Q: The target is a bacterial SRPBCC family protein: MVVISKVSGNRSRSRCGPEKGFYQSESRSPKVSVGKGGGLSLRIFEHTCETWLARPRAEVFGFFADAGNLERLTPPWLGFEILTPRPIPMRVGALIDYRLRVHHVPLRWRTEITAWEPPLRFVDEQRRGPYRLWHHTHTFTEQDGGTLVHDRVRYAVLGGVLVHKLLVERDVRTIFAHREKVLRELFPTV

The starting minibinder is: MEEREREIIELYEAVAVFYFLIKNGFEEAYKKLKKYQKEFKEENPELYEILKSLIKYFFKYLD

Structure prediction before any mutation:
Amino acid sequence: MVVISKVSGNRSRSRCGPEKGFYQSESRSPKVSVGKGGGLSLRIFEHTCETWLARPRAEVFGFFADAGNLERLTPPWLGFEILTPRPIPMRVGALIDYRLRVHHVPLRWRTEITAWEPPLRFVDEQRRGPYRLWHHTHTFTEQDGGTLVHDRVRYAVLGGVLVHKLLVERDVRTIFAHREKVLRELFPTV
Amino acid sequence: MEEREREIIELYEAVAVFYFLIKNGFEEAYKKLKKYQKEFKEENPELYEILKSLIKYFFKYLD
Repeated sequence: MVVISKVSGNRSRSRCGPEKGFYQSESRSPKVSVGKGGGLSLRIFEHTCETWLARPRAEVFGFFADAGNLERLTPPWLGFEILTPRPIPMRVGALIDYRLRVHHVPLRWRTEITAWEPPLRFVDEQRRGPYRLWHHTHTFTEQDGGTLVHDRVRYAVLGGVLVHKLLVERDVRTIFAHREKVLRELFPTV
Repeated sequence: MEEREREIIELYEAVAVFYFLIKNGFEEAYKKLKKYQKEFKEENPELYEILKSLIKYFFKYLD
């Protein structure tokens, strides 16, 4: 599929944003029935981003393959710190522990790499942290002499739509906007 | 029916999340919640009284 996302605003800006509630979002994020006792299912939200970088895919993937670079992509006000001793062998089953502050609250987060397919894609999932679900697919596609980096995050929160609307949607949007800014600074176009 | 039950549970969870954040130092969360409470009355009047009661219940223990 050719998703020629129009470069919006300033050139090079990729399309990022919540796709929750869109016909596409209702698609692949099934309402997971957690059990039949109450008939309740998780309300799953989705955030997607695409960022085109004028660099070879292997180079771009290599940047993401170094877990230490996660600190560079994370907004500095979060105080992000990787706790897992380095070097971190990136492979399926790798566990990365880190801490950060969200809205002044210190948090510990454990992520697991659940798919590792260099130089094409990888998946990380929350195993411990503030979300009820966090599933992040990173995809790297050769396009127009560069690399299209696609992020797809499926997530669920306590408090559902209210907590998402009032807190989390903006937090997620801000995190990925910062990530895009840093990537463009690290991999500038000509 | 199941959607109403989910909505009520999510209201409870949301107020609990905000209470937790305020208790752990996110003072702005109270203002966000109160602003939303006003908007919620217009957006969802059927559940407004539930939200109001939950906020009153949780936040009477902050003092």

A: All structures and outcomes here are computed rather than measured, with each effect judged by comparing predicted interfaces.

Q: What does R6I/F40Y do to the starting design?

A: It is a far poorer predicted binder, with no reliable pose. Binder R6, in helix 1, hydrogen-bonds to target S41, which isoleucine's side chain cannot do. Binder F40 has no steady target contact, but either mutation could be responsible.

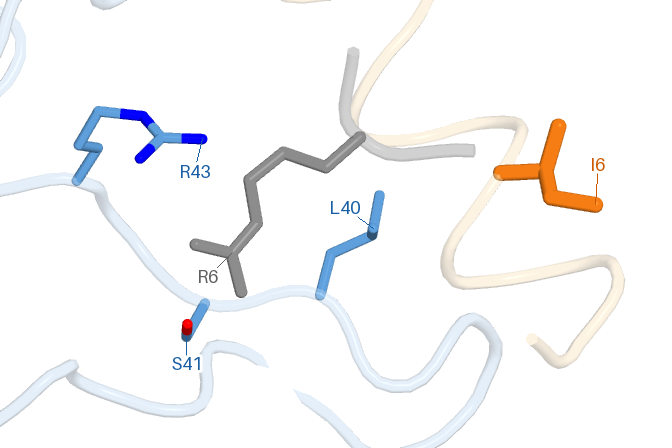
R6I overlaid on the earlier pose near target L40, S41 and R43, with the old side chain gray, the new orange and target residues blue. The close-ups each come from a single predicted structure, whose polar contacts are dashed; the text goes by what most predictions agree on, which may be fewer bonds.

Q: And E5S/V17L?

A: The pair is predicted to destabilize the complex severely, leaving its placement uncertain. Binder V17 nestles against target L158 and V163, while E5 makes no lasting contact. Leucine is also hydrophobic, but its longer shape may fit badly.

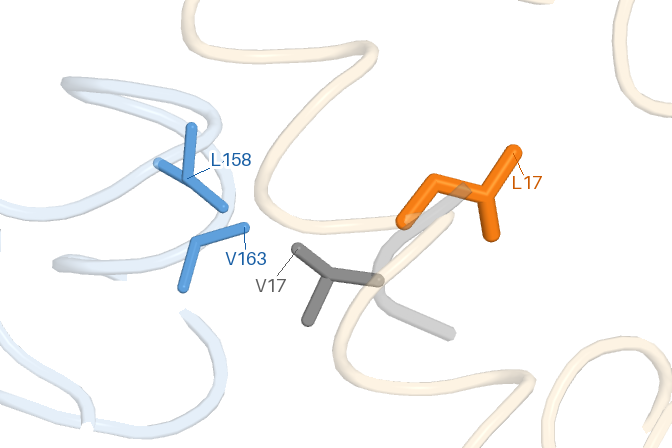
V17L overlaid on the earlier pose beside target L158 and V163.

Q: How does R6T/E13L fare?

A: It is far inferior by the score, and no dependable pose emerges. Binder E13 forms a salt bridge with target R132, touches L158 and hydrogen-bonds to the G159 backbone. Leucine can make neither polar link, and threonine at 6 may fall short of target S41.

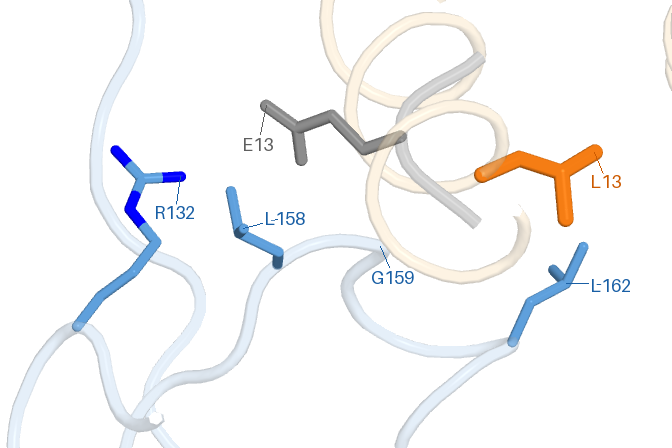
E13L overlaid on the earlier pose among target R132, L158, G159 and L162.

Q: What about F18T/E43K?

A: This mutant is a much poorer predicted binder. Binder F18 lies against target L166 and L167, and E43 in helix 2 pairs with target K165. Neither replacement holds a contact, plausibly because threonine is small and lysine repels lysine. Binder F26 newly meets target H104 and L167, and binder K32 meets L166, without making up the loss.

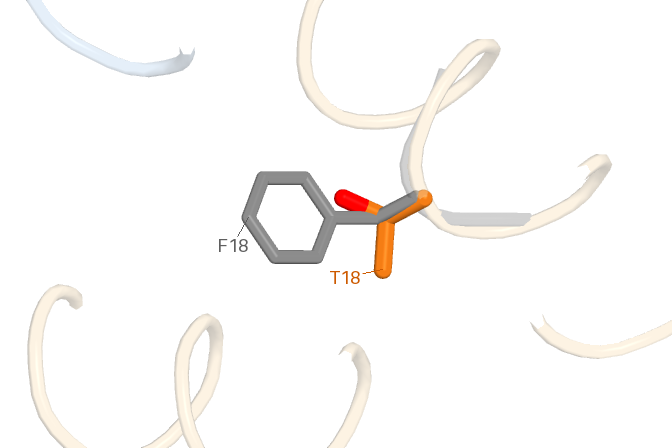
F18T with the old binder overlaid on the new pose, and no target residue near enough to draw.

Q: What happens with E10R/V17R/F26Q?

A: A large destabilization is predicted, with no settled pose. Binder E10 pairs with target R43, so arginine there probably brings repulsion. V17R also puts charge against a hydrophobic patch, and F26Q removes the loop's aromatic ring from target H103.

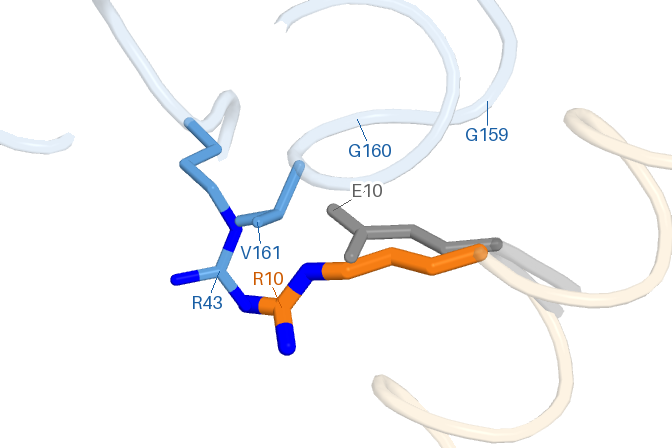
E10R overlaid on the earlier pose near target R43, G159, G160 and V161.

Q: And R4K/F18L/K38E?

A: By the score it is far inferior, and its position is unresolved. Of these binder residues only F18 steadily touches the target, at L166 and L167. Leucine shrinks that side chain, but the other mutations may matter indirectly.

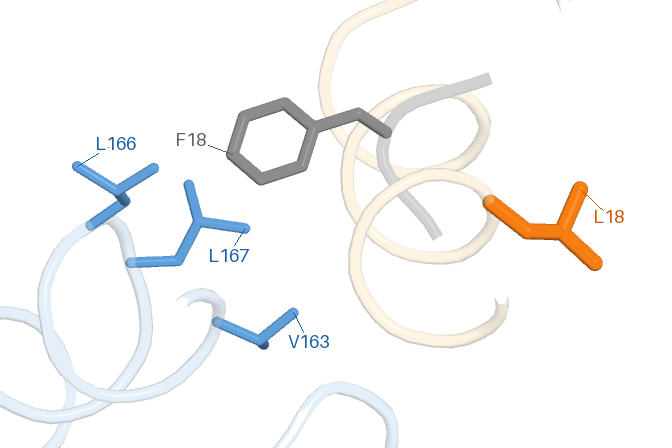
F18L overlaid on the earlier pose beside target V163, L166 and L167.

Q: What comes of E2S/R6Q/F18L?

A: It is a better predicted binder and becomes the incumbent. Binder Q6 hydrogen-bonds to the backbone of target S41 without placing a positive charge beside target R43, which may explain the gain. Binder L18 keeps target L167, so leucine is tolerable in this combination, and S2 gives up only a faint touch on target L40. The extra F26 and K32 contacts seen with F18T/E43K return, so they alone cannot ensure improvement.

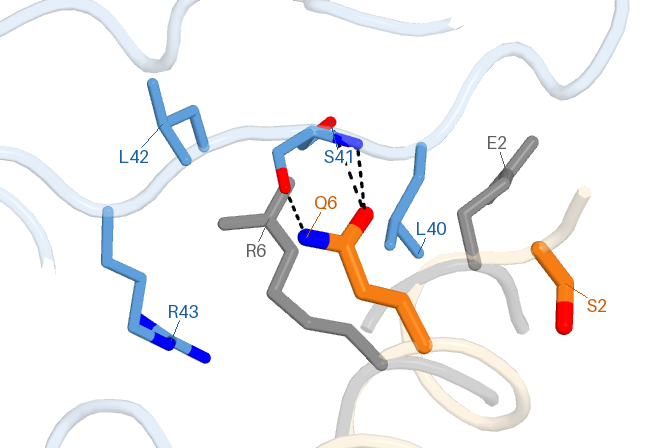
R6Q and E2S with target L40, S41, L42 and R43.

Q: How does E13S/A14Y/L51I compare with that incumbent?

A: It is predicted to destabilize the complex greatly and yields no trustworthy pose. Serine is probably too short for binder E13's links to target R132 and G159, and tyrosine may crowd the spot where binder A14 meets target G159 and L162. Binder L51, in helix 3, only grazes L162.

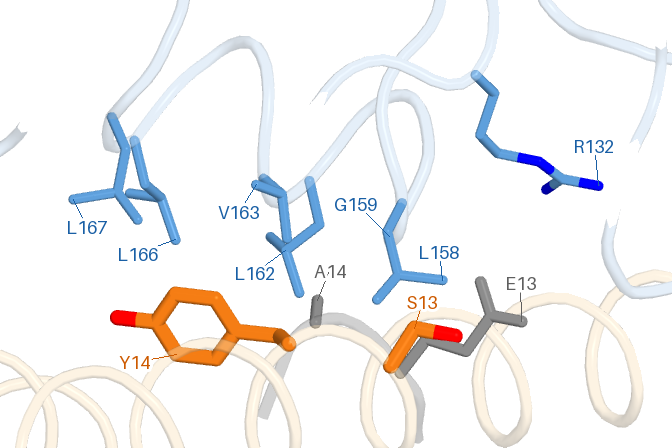
A14Y and E13S near target R132, L158, G159 and L162.

Q: What about Q6Y/L18W?

A: The mutant is far inferior by the score. Binder Y6 trades the hydrogen bond to target S41 for packing against L40 and R43. Binder W18 reaches both target L166 and L167, but binder K32 loses L166. Added bulk apparently does not repay those losses.

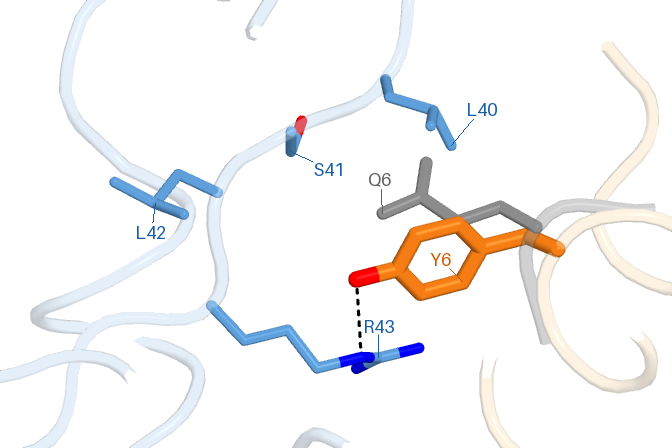
Q6Y beside target L40, S41, L42 and R43.

Q: And E10Q/L11I/K32W?

A: This is a far poorer predicted binder, lacking a convincing pose. Glutamine removes binder E10's salt bridge to target R43. Tryptophan relieves the like-charge pairing of binder K32 with target R170, but may disrupt its packing on L166 and L167. Binder L11 merely brushes target L162.

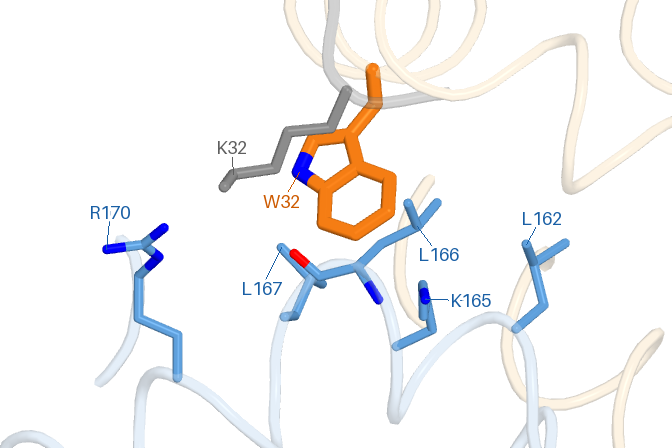
K32W overlaid on the earlier pose near target L166, L167 and R170.

Q: What does E13R/Y36F do?

A: It is predicted to destabilize the complex sharply, with no clear placement. Arginine at binder position 13 would face target R132, probably turning attraction into repulsion. Binder Y36 rests on target L162, K165 and L166, and phenylalanine keeps its ring but drops the hydroxyl.

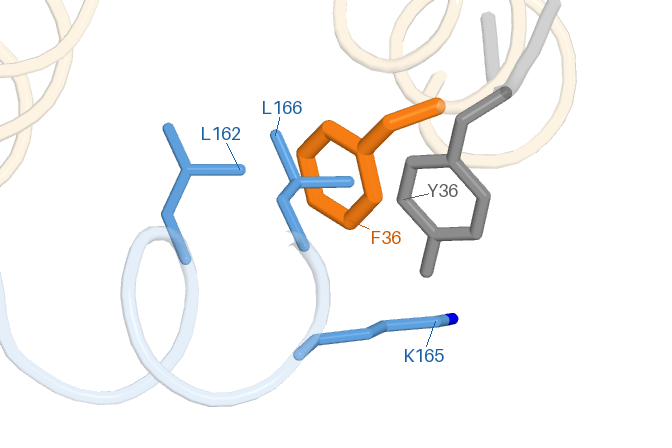
Y36F beside target L162, K165 and L166.

Q: How does E39K/L47Y fare?

A: It is superior by the score and takes over as incumbent. Binder position 39 loses its salt bridge to target K165, and loop position 47 has no steady contact before or after. Elsewhere, binder E7 gains a salt bridge to target R43, and E10 regains its starting contacts with G159 and G160. Helix 1 may sit better, but the contacts do not explain how these mutations cause that.

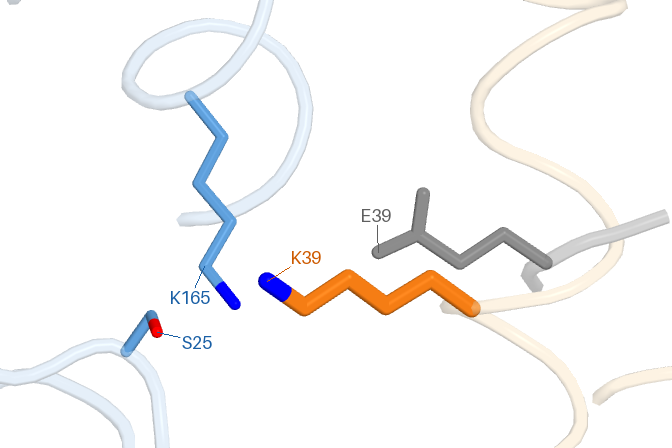
E39K with target S25 and K165.

Q: What happens with E7A/E10W/N44F?

A: The result is a much poorer predicted binder whose pose is uncertain. Binder E7 pairs with target R28, K31 and R43, E10 pairs with R43, and N44 hydrogen-bonds to R28. Nonpolar replacements probably leave this positive cluster without partners.

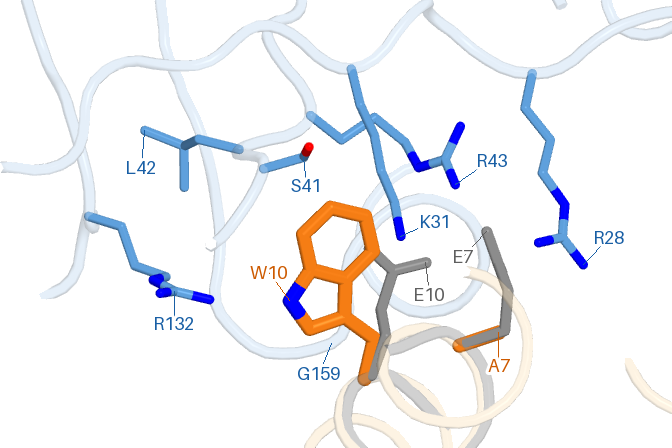
E10W and E7A overlaid on the earlier pose near target R28, K31 and R43.

Q: And A14W/L33V/K39N?

A: These mutations are predicted to destabilize the complex heavily, leaving no credible pose. Like tyrosine earlier, tryptophan at 14 seems too large beside target G159 and L162. Valine may also shorten binder L33's reach to target L166, while binder K39 has no regular contact to lose.

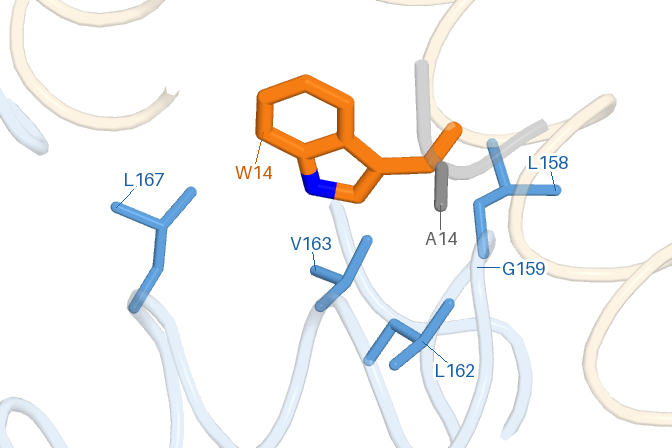
A14W among target L158, G159, L162, V163 and L167.

Q: What about E7L/F26D?

A: It is far inferior by the score. Leucine forfeits all of binder E7's salt bridges. Binder D26 hydrogen-bonds to target H103 and still touches H104, but loses L167. Binder L21 picks up target H103 and L167, while binder L33 loses L166 and Y36 loses its hydrogen bond to K165. Either mutation could drive the decline.

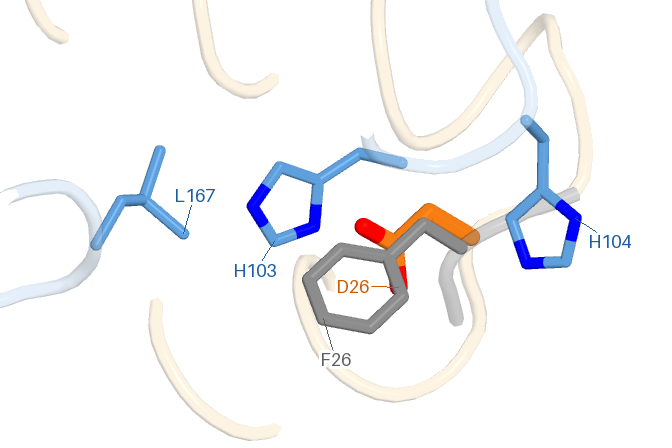
F26D beside target H103, H104 and L167.

Q: Which design is best overall?

A: The one carrying E2S/R6Q/F18L/E39K/L47Y, a far better predicted binder than the start, with a confidently modelled interface: MSEREQEIIELYEAVAVLYFLIKNGFEEAYKKLKKYQKKFKEENPEYYEILKSLIKYFFKYLD

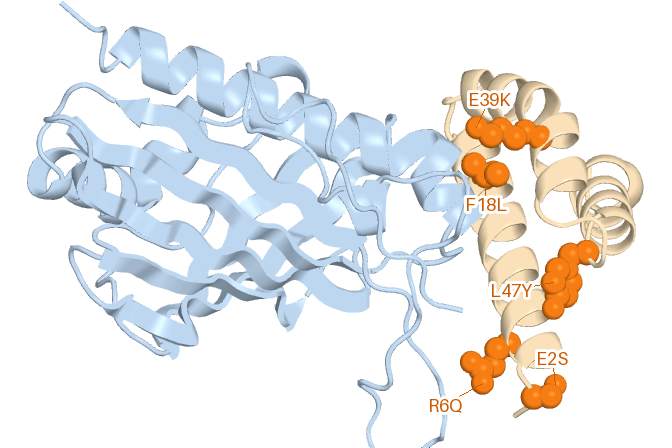
The final complex, with the target pale blue, the binder pale orange and side chains that differ from the start as orange spheres.

Q: What does this target want from a binder?

A: Every mutant combines changes, so single-position preferences are inferences. The predictions favor acids at binder positions 7 and 10 for the target's R28, K31 and R43 cluster, at 13 for R132 and at 43 for K165. They favor neutral hydrogen bonders at 6 and 44, for target S41 and R28.

The target's hydrophobic stretch from L158 to L167 appears to suit a small residue at binder position 14, valine at 17, leucine or phenylalanine at 18, and packing from K32, L33 and Y36. Binder F20 and N24 cover target V105, while F26 spans H103, H104 and L167. The predictions argue against removing or reversing those key acids, putting large rings at 6, 14 or 18, and making the hydrophobic contacts polar.